Client: The target is a DUF503 domain-containing protein from Filifactor: MKIGILEITLLLYEVNSLKEKRIILKSLIQKLKNRYNISISEISYNDVWKNAKIGIAAVSNSKSHLDSTLDHILDFIDTDGRMEMIDVKREVIL

The starting antibody Fv, numbered sequentially along each chain, is: VH: EVQLQQSGAELVKPGASVKLSCTASGFTITGGSVHWVKQRPEQGLEWIGRINTKIDWTKYDPKFQGKATITADTSSNSAYLQLSSLTSEDTAVYYCSRHARGSPFAYWGQGTLVTVSA VL: DIQMTQSPSSLSASLGGKVTITCKASQDIDGYYAWYQHKPGKGPRLLIHYDNKLYPGIPSRFSGSGSGRDYSFSISNLEPEDIATYYCLQYYDGITFGGGTKLEIK

Modelled complex:
């Protein structure tokens, strides 16, 4: 069993409240959960409504499949465009 | 105003390498990914890859692994596409591009024609 | 990878007329698609993006429709400047362009 892990720090453009932040993050999280077989949540959060950190875990019997899944998740966030990825920590545990 | 200015046309021999540049103005390249796209007249548009310098993330379409190398220089606010071991199939126009907020590939450079001729 | 099957590959229409171009995705892409106009010597121009929204500054005679796997793009009241190649793009998972449609006006 191999485990893929992402920790992604996001800057959310043009949000003006925690409510707006939560709407955008909830939308992102749900779309990723519908698309990929992953565990995902907001894992570190501060009262600055323009920042968020999300954690993602995936399992597979294939390292190449995990690497592809993690890349596709990053591509989805990158093209969504409501937020900027400002830090990514990525690991595959074999 | 957001602009992507690309380097001029290249006429090169088979087997050589070429390095194309894309300079941003109106934004910094650290603010998002810079993408490269190939266009041959009869082949349509093909995504080559992208670089995001803030998160140290560069990815290529498998068809361009080993052919293309994407780099960036934050001090000159520029991204680069290097193409190696050139063949006639590399004759194309190469574009750099960037997403706008909520809109994919909204900003494009003017394109750089690369002609590979013996 | 998600395939985008764009049709037709070329078409001819009269000034003032209407054309429709289709793209079919190999799986549901939830409206994460776009349409581009491309003319020689210029970069592509974004026309339609996520959920069939018109990009700012694009005339309303351009429109998109569809959902799931089946998407279409229309130009009404065709003008000479609409002579171009048109591409669809999916960005739901990875990045895939359609094969393109060359539009001629006769």
């Amino acid at each position: 069993m191999k485990i893929g892990i992402l920790e992604i720090t996001l800057l959310l453009y043009e949000v003006n409240s925690l409510k707006e932040k939560r709407i955008i993050l909830k939308s992102l999280i749900q779309k990723l959960k519908n698309r990929y077989n992953i565990s995902i949540s907001e894992i570190s959060y501060n009262d600055v409504w323009k920042n968020a950190k999300i954690g993602i875990a995936a399992v597979s019997n294939s390292k190449s499949h995990l690497d592809s899944t993690l890349d596709h998740i990053l591509d989805f966030i990158d093209t969504d465009g409501r937020m900027e990825m400002i830090d990514v920590k990525r690991e595959v545990i074999l | 105003e957001v602009q992507l200015q690309q380097s001029g046309a290249e006429l090169v021999k088979p087997g050589a390498s070429v390095k194309l540049s894309c300079t941003a103005s109106g934004f910094t390249i650290t603010g998002g990914s810079v993408h490269w796209v190939k266009q041959r007249p009869e082949q349509g548009l093909e995504w080559i890859g992208r670089i995001n310098t803030k998160i140290d993330w560069t990815k290529y379409d498998p068809k361009f692994q080993g052919k293309a190398t994407i780099t960036a220089d934050t001090s000159s606010n520029s991204a680069y596409l290097q193409l190696s071991s050139l063949t006639s199939e590399d004759t194309a126009v190469y574009y750099c591009s960037r997403h706008a907020r909520g809109s994919p590939f909204a900003y494009w450079g003017q394109g750089t024609l690369v002609t590979v001729s013996a | 990878d998600i395939q985008m099957t764009q049709s037709p590959s070329s078409l001819s229409a009269s000034l003032g007329g209407k054309v429709t171009i289709t793209c079919k995705a190999s799986q549901d892409i939830d409206g994460y698609y776009a349409w581009y106009q491309h003319k020689p010597g210029k970069g592509p121009r974004l026309l339609i993006h996520y959920d069939n929204k018109l990009y700012p500054g694009i005339p309303s005679r351009f429109s998109g429709s569809g959902s799931g796997r089946d998407y279409s793009f229309s130009i009404s009241n065709l003008e000479p400047e609409d002579i171009a190649t048109y591409y669809c793009l999916q960005y739901y998972d990875g990045i895939t362009f359609g094969g393109g449609t060359k539009l001629e006006i006769k």

Consultant: Every structure and binding outcome here is computed rather than measured.

Client: How does a mutant fare with heavy arginine 101 to lysine, plus light tyrosine 91 to threonine, tyrosine 92 to valine and aspartate 93 to glutamate?

Consultant: It ranks better and becomes the baseline. Heavy Lys101 keeps the salt bridge to target Glu14 and adds contact with Gly81. Light Thr91 still meets target Thr79, while light Val92 gains a backbone hydrogen bond to target Tyr36. Light Glu93 keeps the bridge to target Arg35 but drops hydrogen bonds to Tyr36 and His72. No single replacement can take the credit.

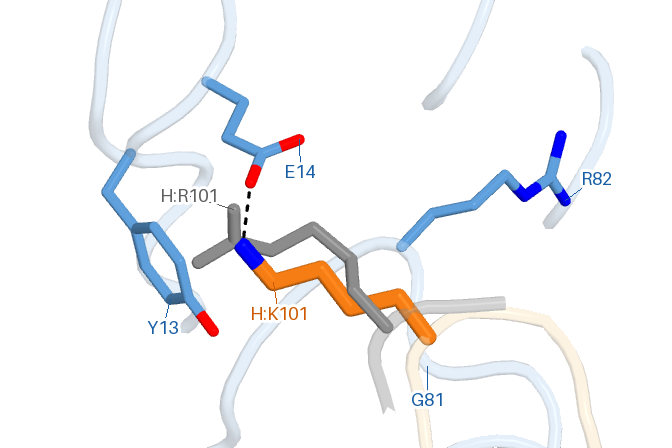
Heavy arginine 101 to lysine near target Tyr13, Glu14, Gly81 and Arg82, with the old side chain gray, the new orange and the target blue. Each close-up shows one of several predicted models, with close polar atoms joined by dashes; a bond that most other predictions lack is treated as absent in the text.

Client: What about heavy isoleucine 55 to valine with light tyrosine 32 to asparagine?

Consultant: The pair is predicted to be tolerated, with no real change, so the baseline stays. In CDR-H2, the smaller heavy Val55 still covers the target strand from Met85 to Val88. In CDR-L1, light Asn32 gives up target Lys31 but keeps Phe76, apparently at little cost.

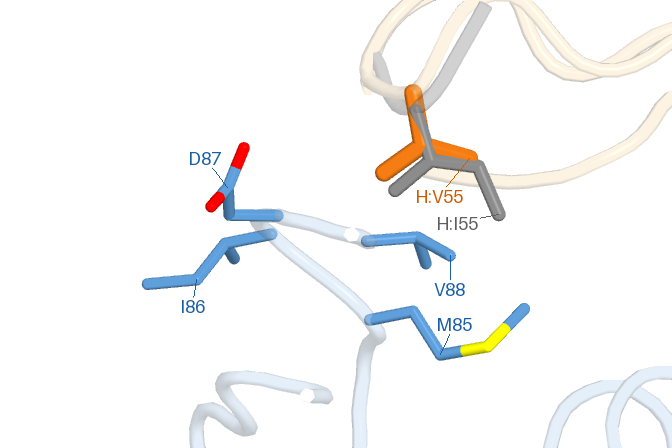
Heavy isoleucine 55 to valine beside target Met85 through Val88.

Client: And heavy lysine 54 to asparagine with lysine 101 to arginine?

Consultant: That ranks worse. Heavy Asn54 stays against target Ile86 but lacks the charge to pair with Glu84. Heavy Arg101 touches target Tyr13 and Glu14 without the lysine's salt bridge. The lost charge pairs may explain it, although another forms between heavy Arg50 and target Asp78.

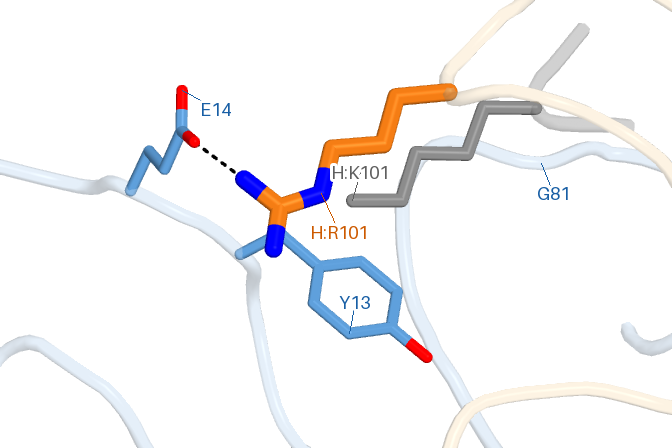
Heavy lysine 101 to arginine near target Tyr13, Glu14 and Gly81.

Client: Suppose we combine heavy lysine 54 to methionine and lysine 101 to valine with light tyrosine 32 to glutamate and valine 92 to glutamate?

Consultant: The predicted loss is large. No reliable binding arrangement emerges, so there are no new contacts to read. Removing the lysines that pair with target Glu84 and Glu14 while adding negative charge could plausibly disfavor this largely acidic site.

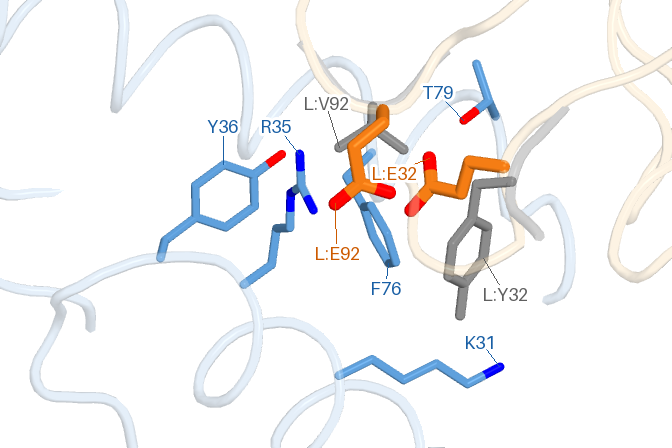
Light tyrosine 32 and valine 92, each to glutamate, overlaid on the earlier pose near target Lys31, Arg35 and Phe76.

Client: What follows from heavy arginine 50 to isoleucine and lysine 101 to glutamine?

Consultant: A predicted loss. Heavy Ile50 forfeits the salt bridge to target Asp75 and only grazes Asp78. Heavy Gln101 keeps target Tyr13 but loses Glu14 and Gly81. New hydrogen bonds from heavy His35 and His99 to target Asp78 seem insufficient compensation.

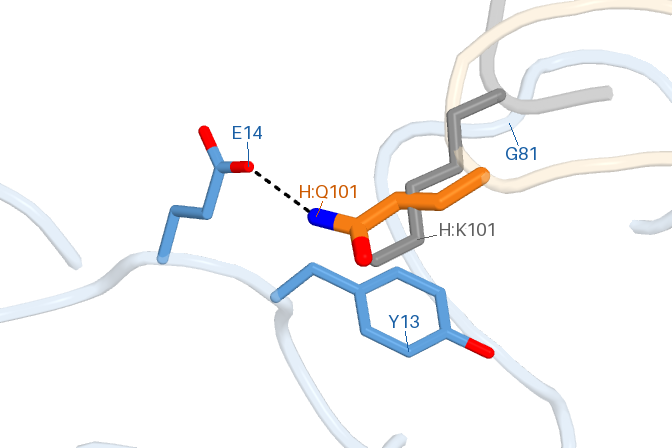
Heavy lysine 101 to glutamine near target Tyr13, Glu14 and Gly81.

Client: How about heavy tryptophan 57 to phenylalanine with light threonine 91 to tyrosine?

Consultant: It ranks about level, and the baseline is unchanged. Heavy Phe57 still lies against Leu74 on the target helix, trading Asp75 and Asp78 for Asp71. Light Tyr91 meets target Thr79 as the threonine does. Both positions seem to allow some variation in size.

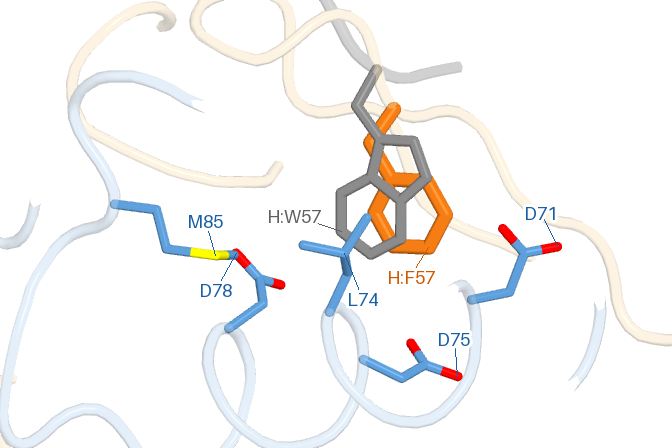
Heavy tryptophan 57 to phenylalanine beside target Asp71, Leu74, Asp75 and Asp78.

Client: And light aspartate 28 to glycine with tyrosine 32 to methionine?

Consultant: These are predicted to be damaging. Light Gly28 preserves the backbone hydrogen bond to target Arg35. Light Met32 keeps target Phe76 but loses Lys31, and heavy Lys59 loses its bridge to target Asp71. Asparagine at light 32 also loses target Lys31 in a tolerated mutant, so the contacts leave the cause unclear.

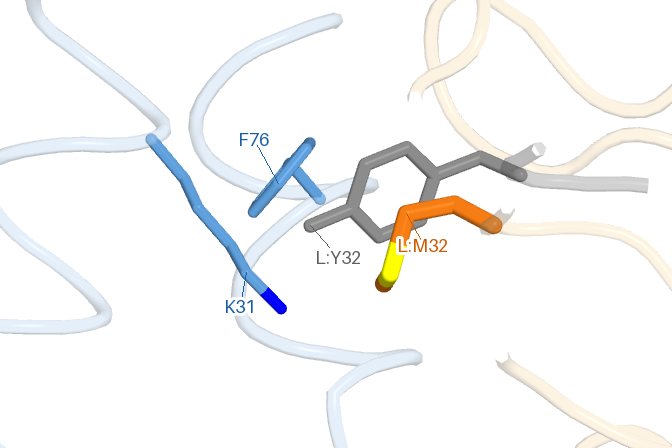
Light tyrosine 32 to methionine near target Lys31 and Phe76.

Client: What happens with heavy lysine 101 to phenylalanine and glycine 102 to phenylalanine?

Consultant: A large predicted gain makes this the baseline. In CDR-H3, heavy Phe101 gives up the salt bridge but rests against target Tyr13, Glu14 and Arg82. Heavy Phe102 adds side-chain contact with target Asp80 and Arg82, and its backbone hydrogen bond moves from Asp80 to Gly81. Aromatic rings can lie favorably along arginine and tyrosine side chains, which may explain the pair's advantage. Light Tyr32 also gains a hydrogen bond to target Asp80, and light Asp30 a bridge to target Lys31.

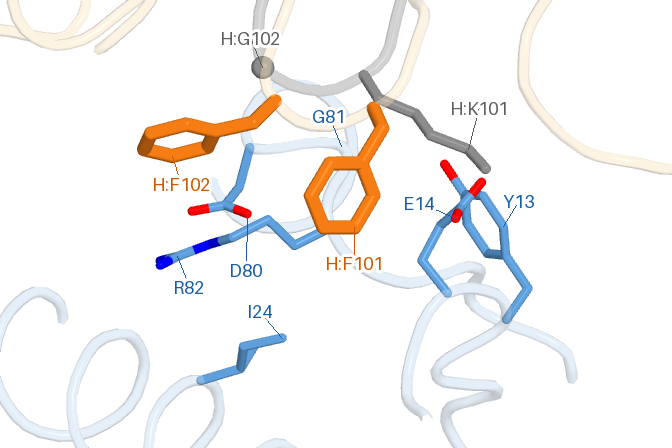
Heavy lysine 101 and glycine 102, each to phenylalanine, near target Tyr13, Glu14, Asp80, Gly81 and Arg82.

Client: Take heavy isoleucine 55 to valine, tryptophan 57 to phenylalanine, histidine 99 to aspartate and phenylalanine 102 to asparagine.

Consultant: That mutant ranks far worse. Heavy Val55 and Phe57 keep much of their contact, and each appears in a tolerated mutant, so suspicion falls on the others. Heavy Asp99 loses target Thr79 and brings negative charge near Asp78. Heavy Asn102 retains the backbone bond to target Gly81 but loses the ring's contact with Asp80 and Arg82.

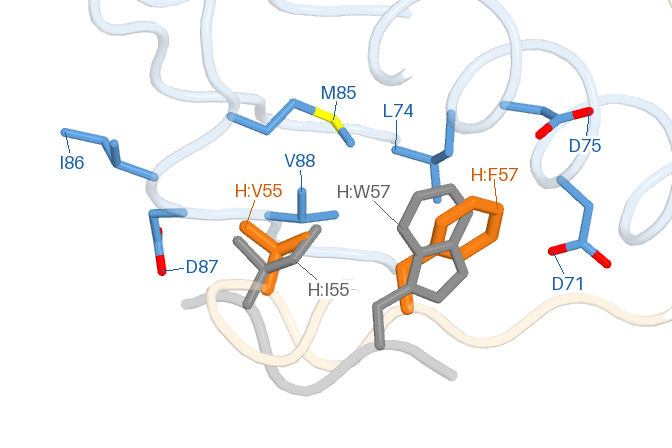
Heavy isoleucine 55 to valine and tryptophan 57 to phenylalanine near target Leu74, Asp75 and Met85 through Val88.

Client: What of light aspartate 30 to glutamine with tyrosine 50 to leucine?

Consultant: They are predicted to be severely damaging. Neutral light Gln30 cannot keep the salt bridge to target Lys31. In CDR-L2, light Leu50 has no hydroxyl for the backbone of target Thr79 and loses Asp80. Heavy Phe102 and light Tyr32 also stop resting against target Asp80, suggesting that these rings support one another.

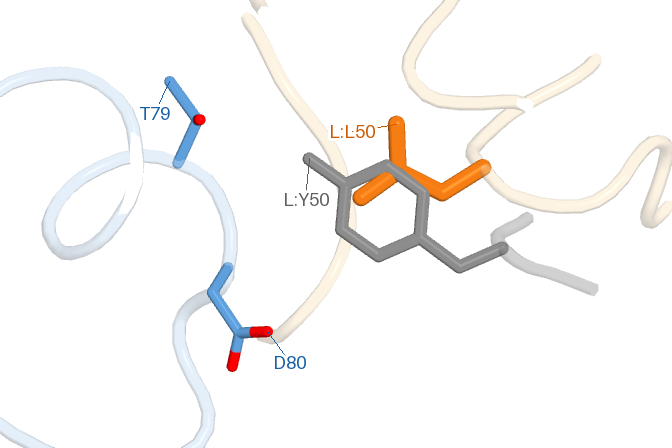
Light tyrosine 50 to leucine near target Thr79 and Asp80.

Client: And heavy arginine 50 to lysine with lysine 59 to arginine?

Consultant: This swap is predicted to be advantageous and becomes the baseline. Heavy Lys50 keeps the bridges to target Asp75 and Asp78, while heavy Arg59 pairs with target Asp71 as well as Asp75. Arginine's broad charged tip may suit aspartates a helical turn apart. Heavy Asn52 also gains a hydrogen bond to target Asp78, though neither replacement is assessed alone.

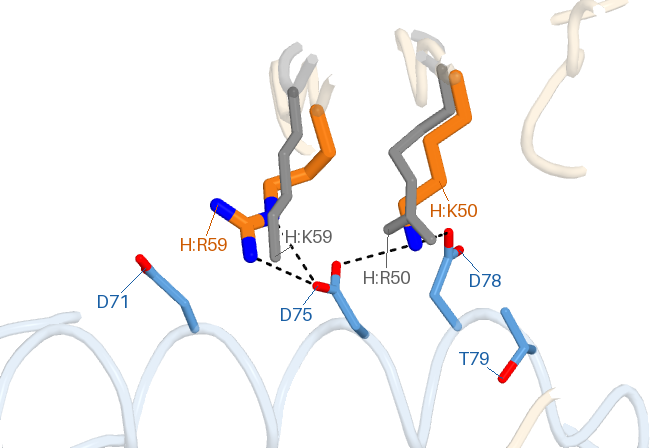
Heavy lysine 59 to arginine and arginine 50 to lysine beside target Asp71, Asp75 and Asp78.

Client: How do heavy serine 33 to tyrosine and phenylalanine 101 to asparagine do?

Consultant: They rank far worse, and the antibody adopts a different pose. In CDR-H1, heavy Tyr33 loses the serine's hydrogen bond to target Asp78, reaching Glu84 and the Met85 backbone instead. Heavy Asn101 only brushes target Leu11 and Tyr13. Either added bulk or the missing phenylalanine could drive the shift.

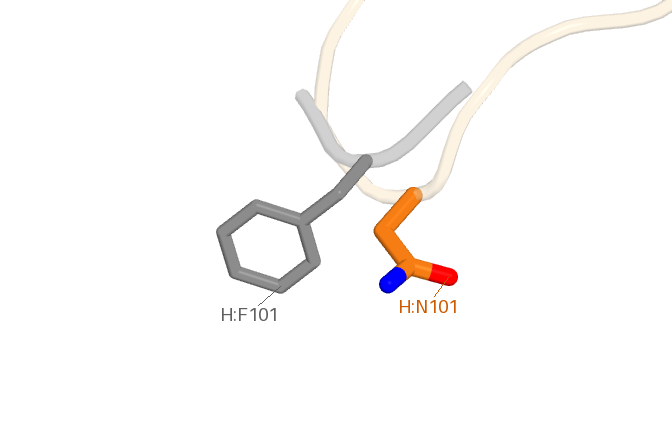
Heavy phenylalanine 101 to asparagine, with the old binder overlaid on the new pose and no target residue near enough to draw.

Client: Consider heavy arginine 59 to valine with light tyrosine 32 to leucine, tyrosine 50 to histidine and glutamate 93 to tyrosine.

Consultant: The result is a large predicted loss, and the complex is too uncertain to interpret. The replacements remove the arginine that bridges target Asp71 and Asp75, and tyrosines that hydrogen-bond to target Thr79, Asp80 and Arg82. Light Glu93 has only a faint contact with target His72 to lose.

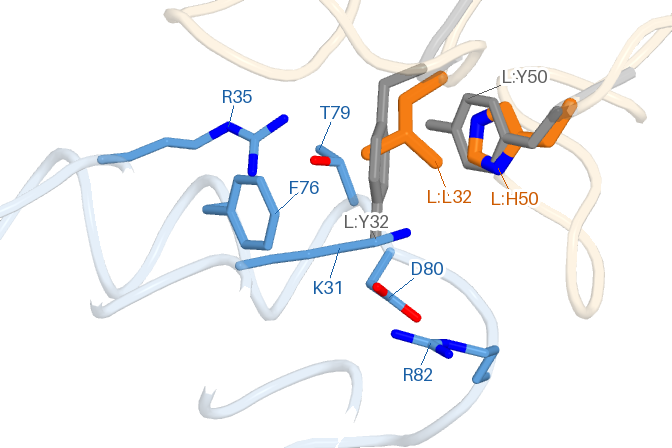
Light tyrosine 32 to leucine and tyrosine 50 to histidine near target Lys31, Phe76, Thr79, Asp80 and Arg82.

Client: What about heavy serine 33 to histidine with light tyrosine 32 to isoleucine?

Consultant: It ranks much worse. Heavy His33 still hydrogen-bonds to target Asp78. Light Ile32 keeps target Lys31 and Phe76 but cannot hydrogen-bond to Asp80 and Arg82, and heavy Phe102 loses target Asp80 too. The tyrosine may matter more now that it reaches those residues.

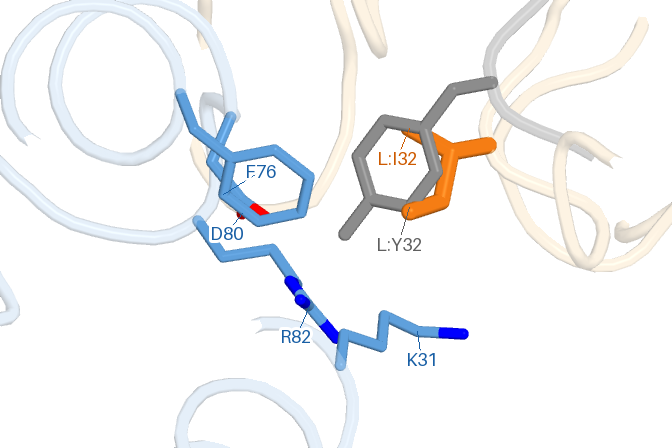
Light tyrosine 32 to isoleucine near target Lys31, Phe76, Asp80 and Arg82.

Client: And heavy isoleucine 55 to leucine and phenylalanine 102 to isoleucine, with light tyrosine 32 to phenylalanine and isoleucine 95 to threonine?

Consultant: The predicted loss is large, with an altered pose. Heavy Leu55 loses target Asp87 and Val88, and heavy Ile102 leaves target Asp80 through Arg82. Light Phe32, lacking the hydroxyl, sits against target Ile24 and Arg82 without hydrogen bonds. Light Thr95 loses a marginal touch on target Thr79. The rearrangement obscures which replacement is responsible.

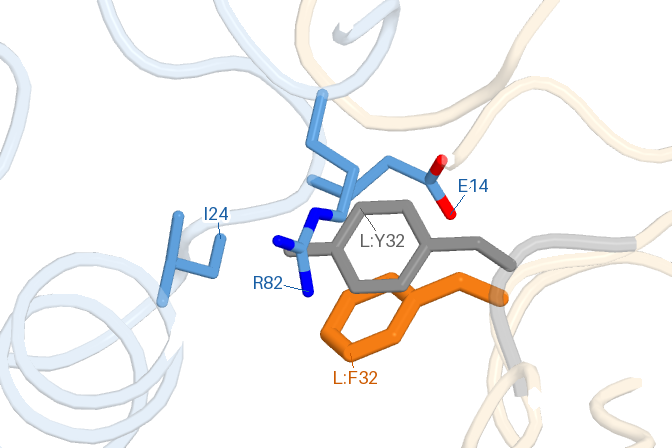
Light tyrosine 32 to phenylalanine near target Glu14, Ile24 and Arg82, with the old binder overlaid on the new pose.

Client: How about heavy glycine 31 to threonine and isoleucine 55 to valine, with light aspartate 28 to asparagine and tyrosine 32 to histidine?

Consultant: That ranks worse. Heavy Thr31, heavy Val55 and light Asn28 leave their contacts essentially unchanged. Light His32 is the likelier cause, keeping target Phe76 but losing Lys31, Asp80 and Arg82. The bridge from light Asp30 to target Lys31 also disappears.

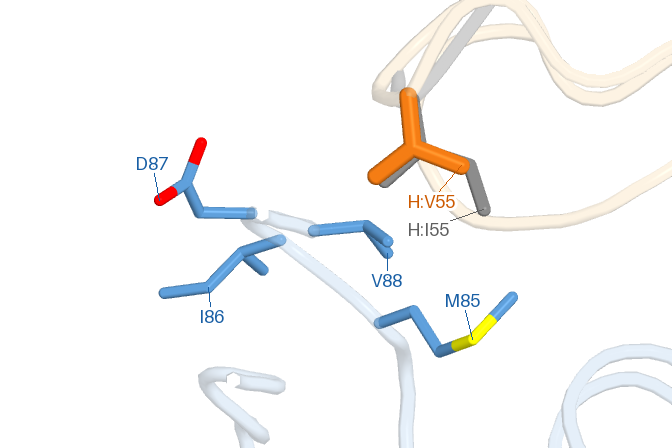
Heavy isoleucine 55 to valine beside target Met85 through Val88.

Client: What comes of heavy isoleucine 55 to methionine and phenylalanine 102 to histidine, with light aspartate 28 to tyrosine and valine 92 to glutamate?

Consultant: They are predicted to be strongly damaging. Heavy Met55 loses target Ile86, and heavy His102 keeps target Gly81 and Arg82 but loses Asp80. Light Tyr28 drops the backbone bond to target Arg35. Light Glu92 forms a salt bridge with that arginine, apparently too little to offset the rest.

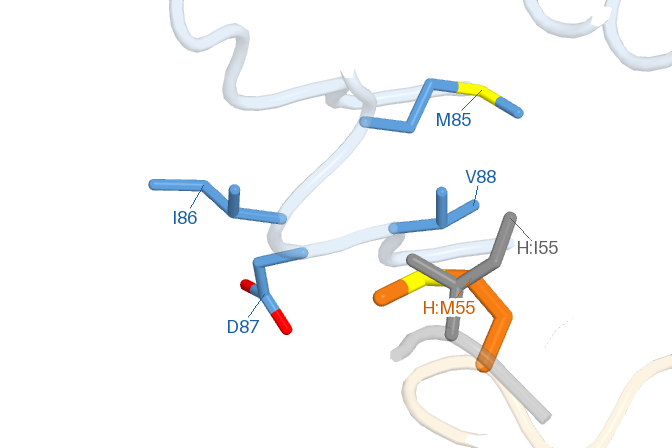
Heavy isoleucine 55 to methionine beside target Met85 through Val88.

Client: Which design comes out best overall?

Consultant: The one carrying heavy Lys50, Arg59, Phe101 and Phe102 with light Thr91, Val92 and Glu93. It ranks far better than the start, and its interface is predicted with confidence. Its sequence is: VH: EVQLQQSGAELVKPGASVKLSCTASGFTITGGSVHWVKQRPEQGLEWIGKINTKIDWTRYDPKFQGKATITADTSSNSAYLQLSSLTSEDTAVYYCSRHAFFSPFAYWGQGTLVTVSA VL: DIQMTQSPSSLSASLGGKVTITCKASQDIDGYYAWYQHKPGKGPRLLIHYDNKLYPGIPSRFSGSGSGRDYSFSISNLEPEDIATYYCLQTVEGITFGGGTKLEIK

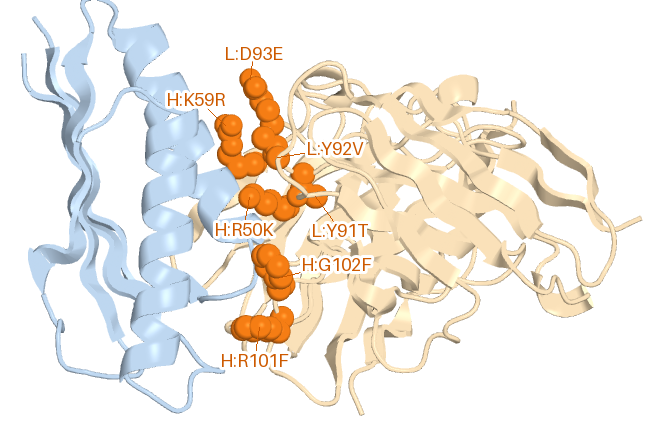
The final complex, target pale blue and binder pale orange, with side chains that differ from the start as orange spheres.

Client: So what does this target want from a binder?

Consultant: The predictions favor positive charge at heavy 50 and 59, facing target Asp71, Asp75 and Asp78, with a small serine at heavy 33 also bonding to Asp78. They favor phenylalanines at heavy 101 and 102 against the target loops bearing Tyr13, Glu14, Asp80 and Arg82. Tyrosines at light 32 and 50 supply hydrogen bonds around target Thr79 to Arg82, and light Asp30 complements target Lys31. Isoleucine or valine at heavy 55 suits the target strand from Met85 to Val88, and an aromatic ring at heavy 57 suits target Leu74.

They disfavor removing those charges or rings, enlarging heavy 33, or placing an acid near target Asp78. Since every mutant combines replacements, these preferences remain inferences.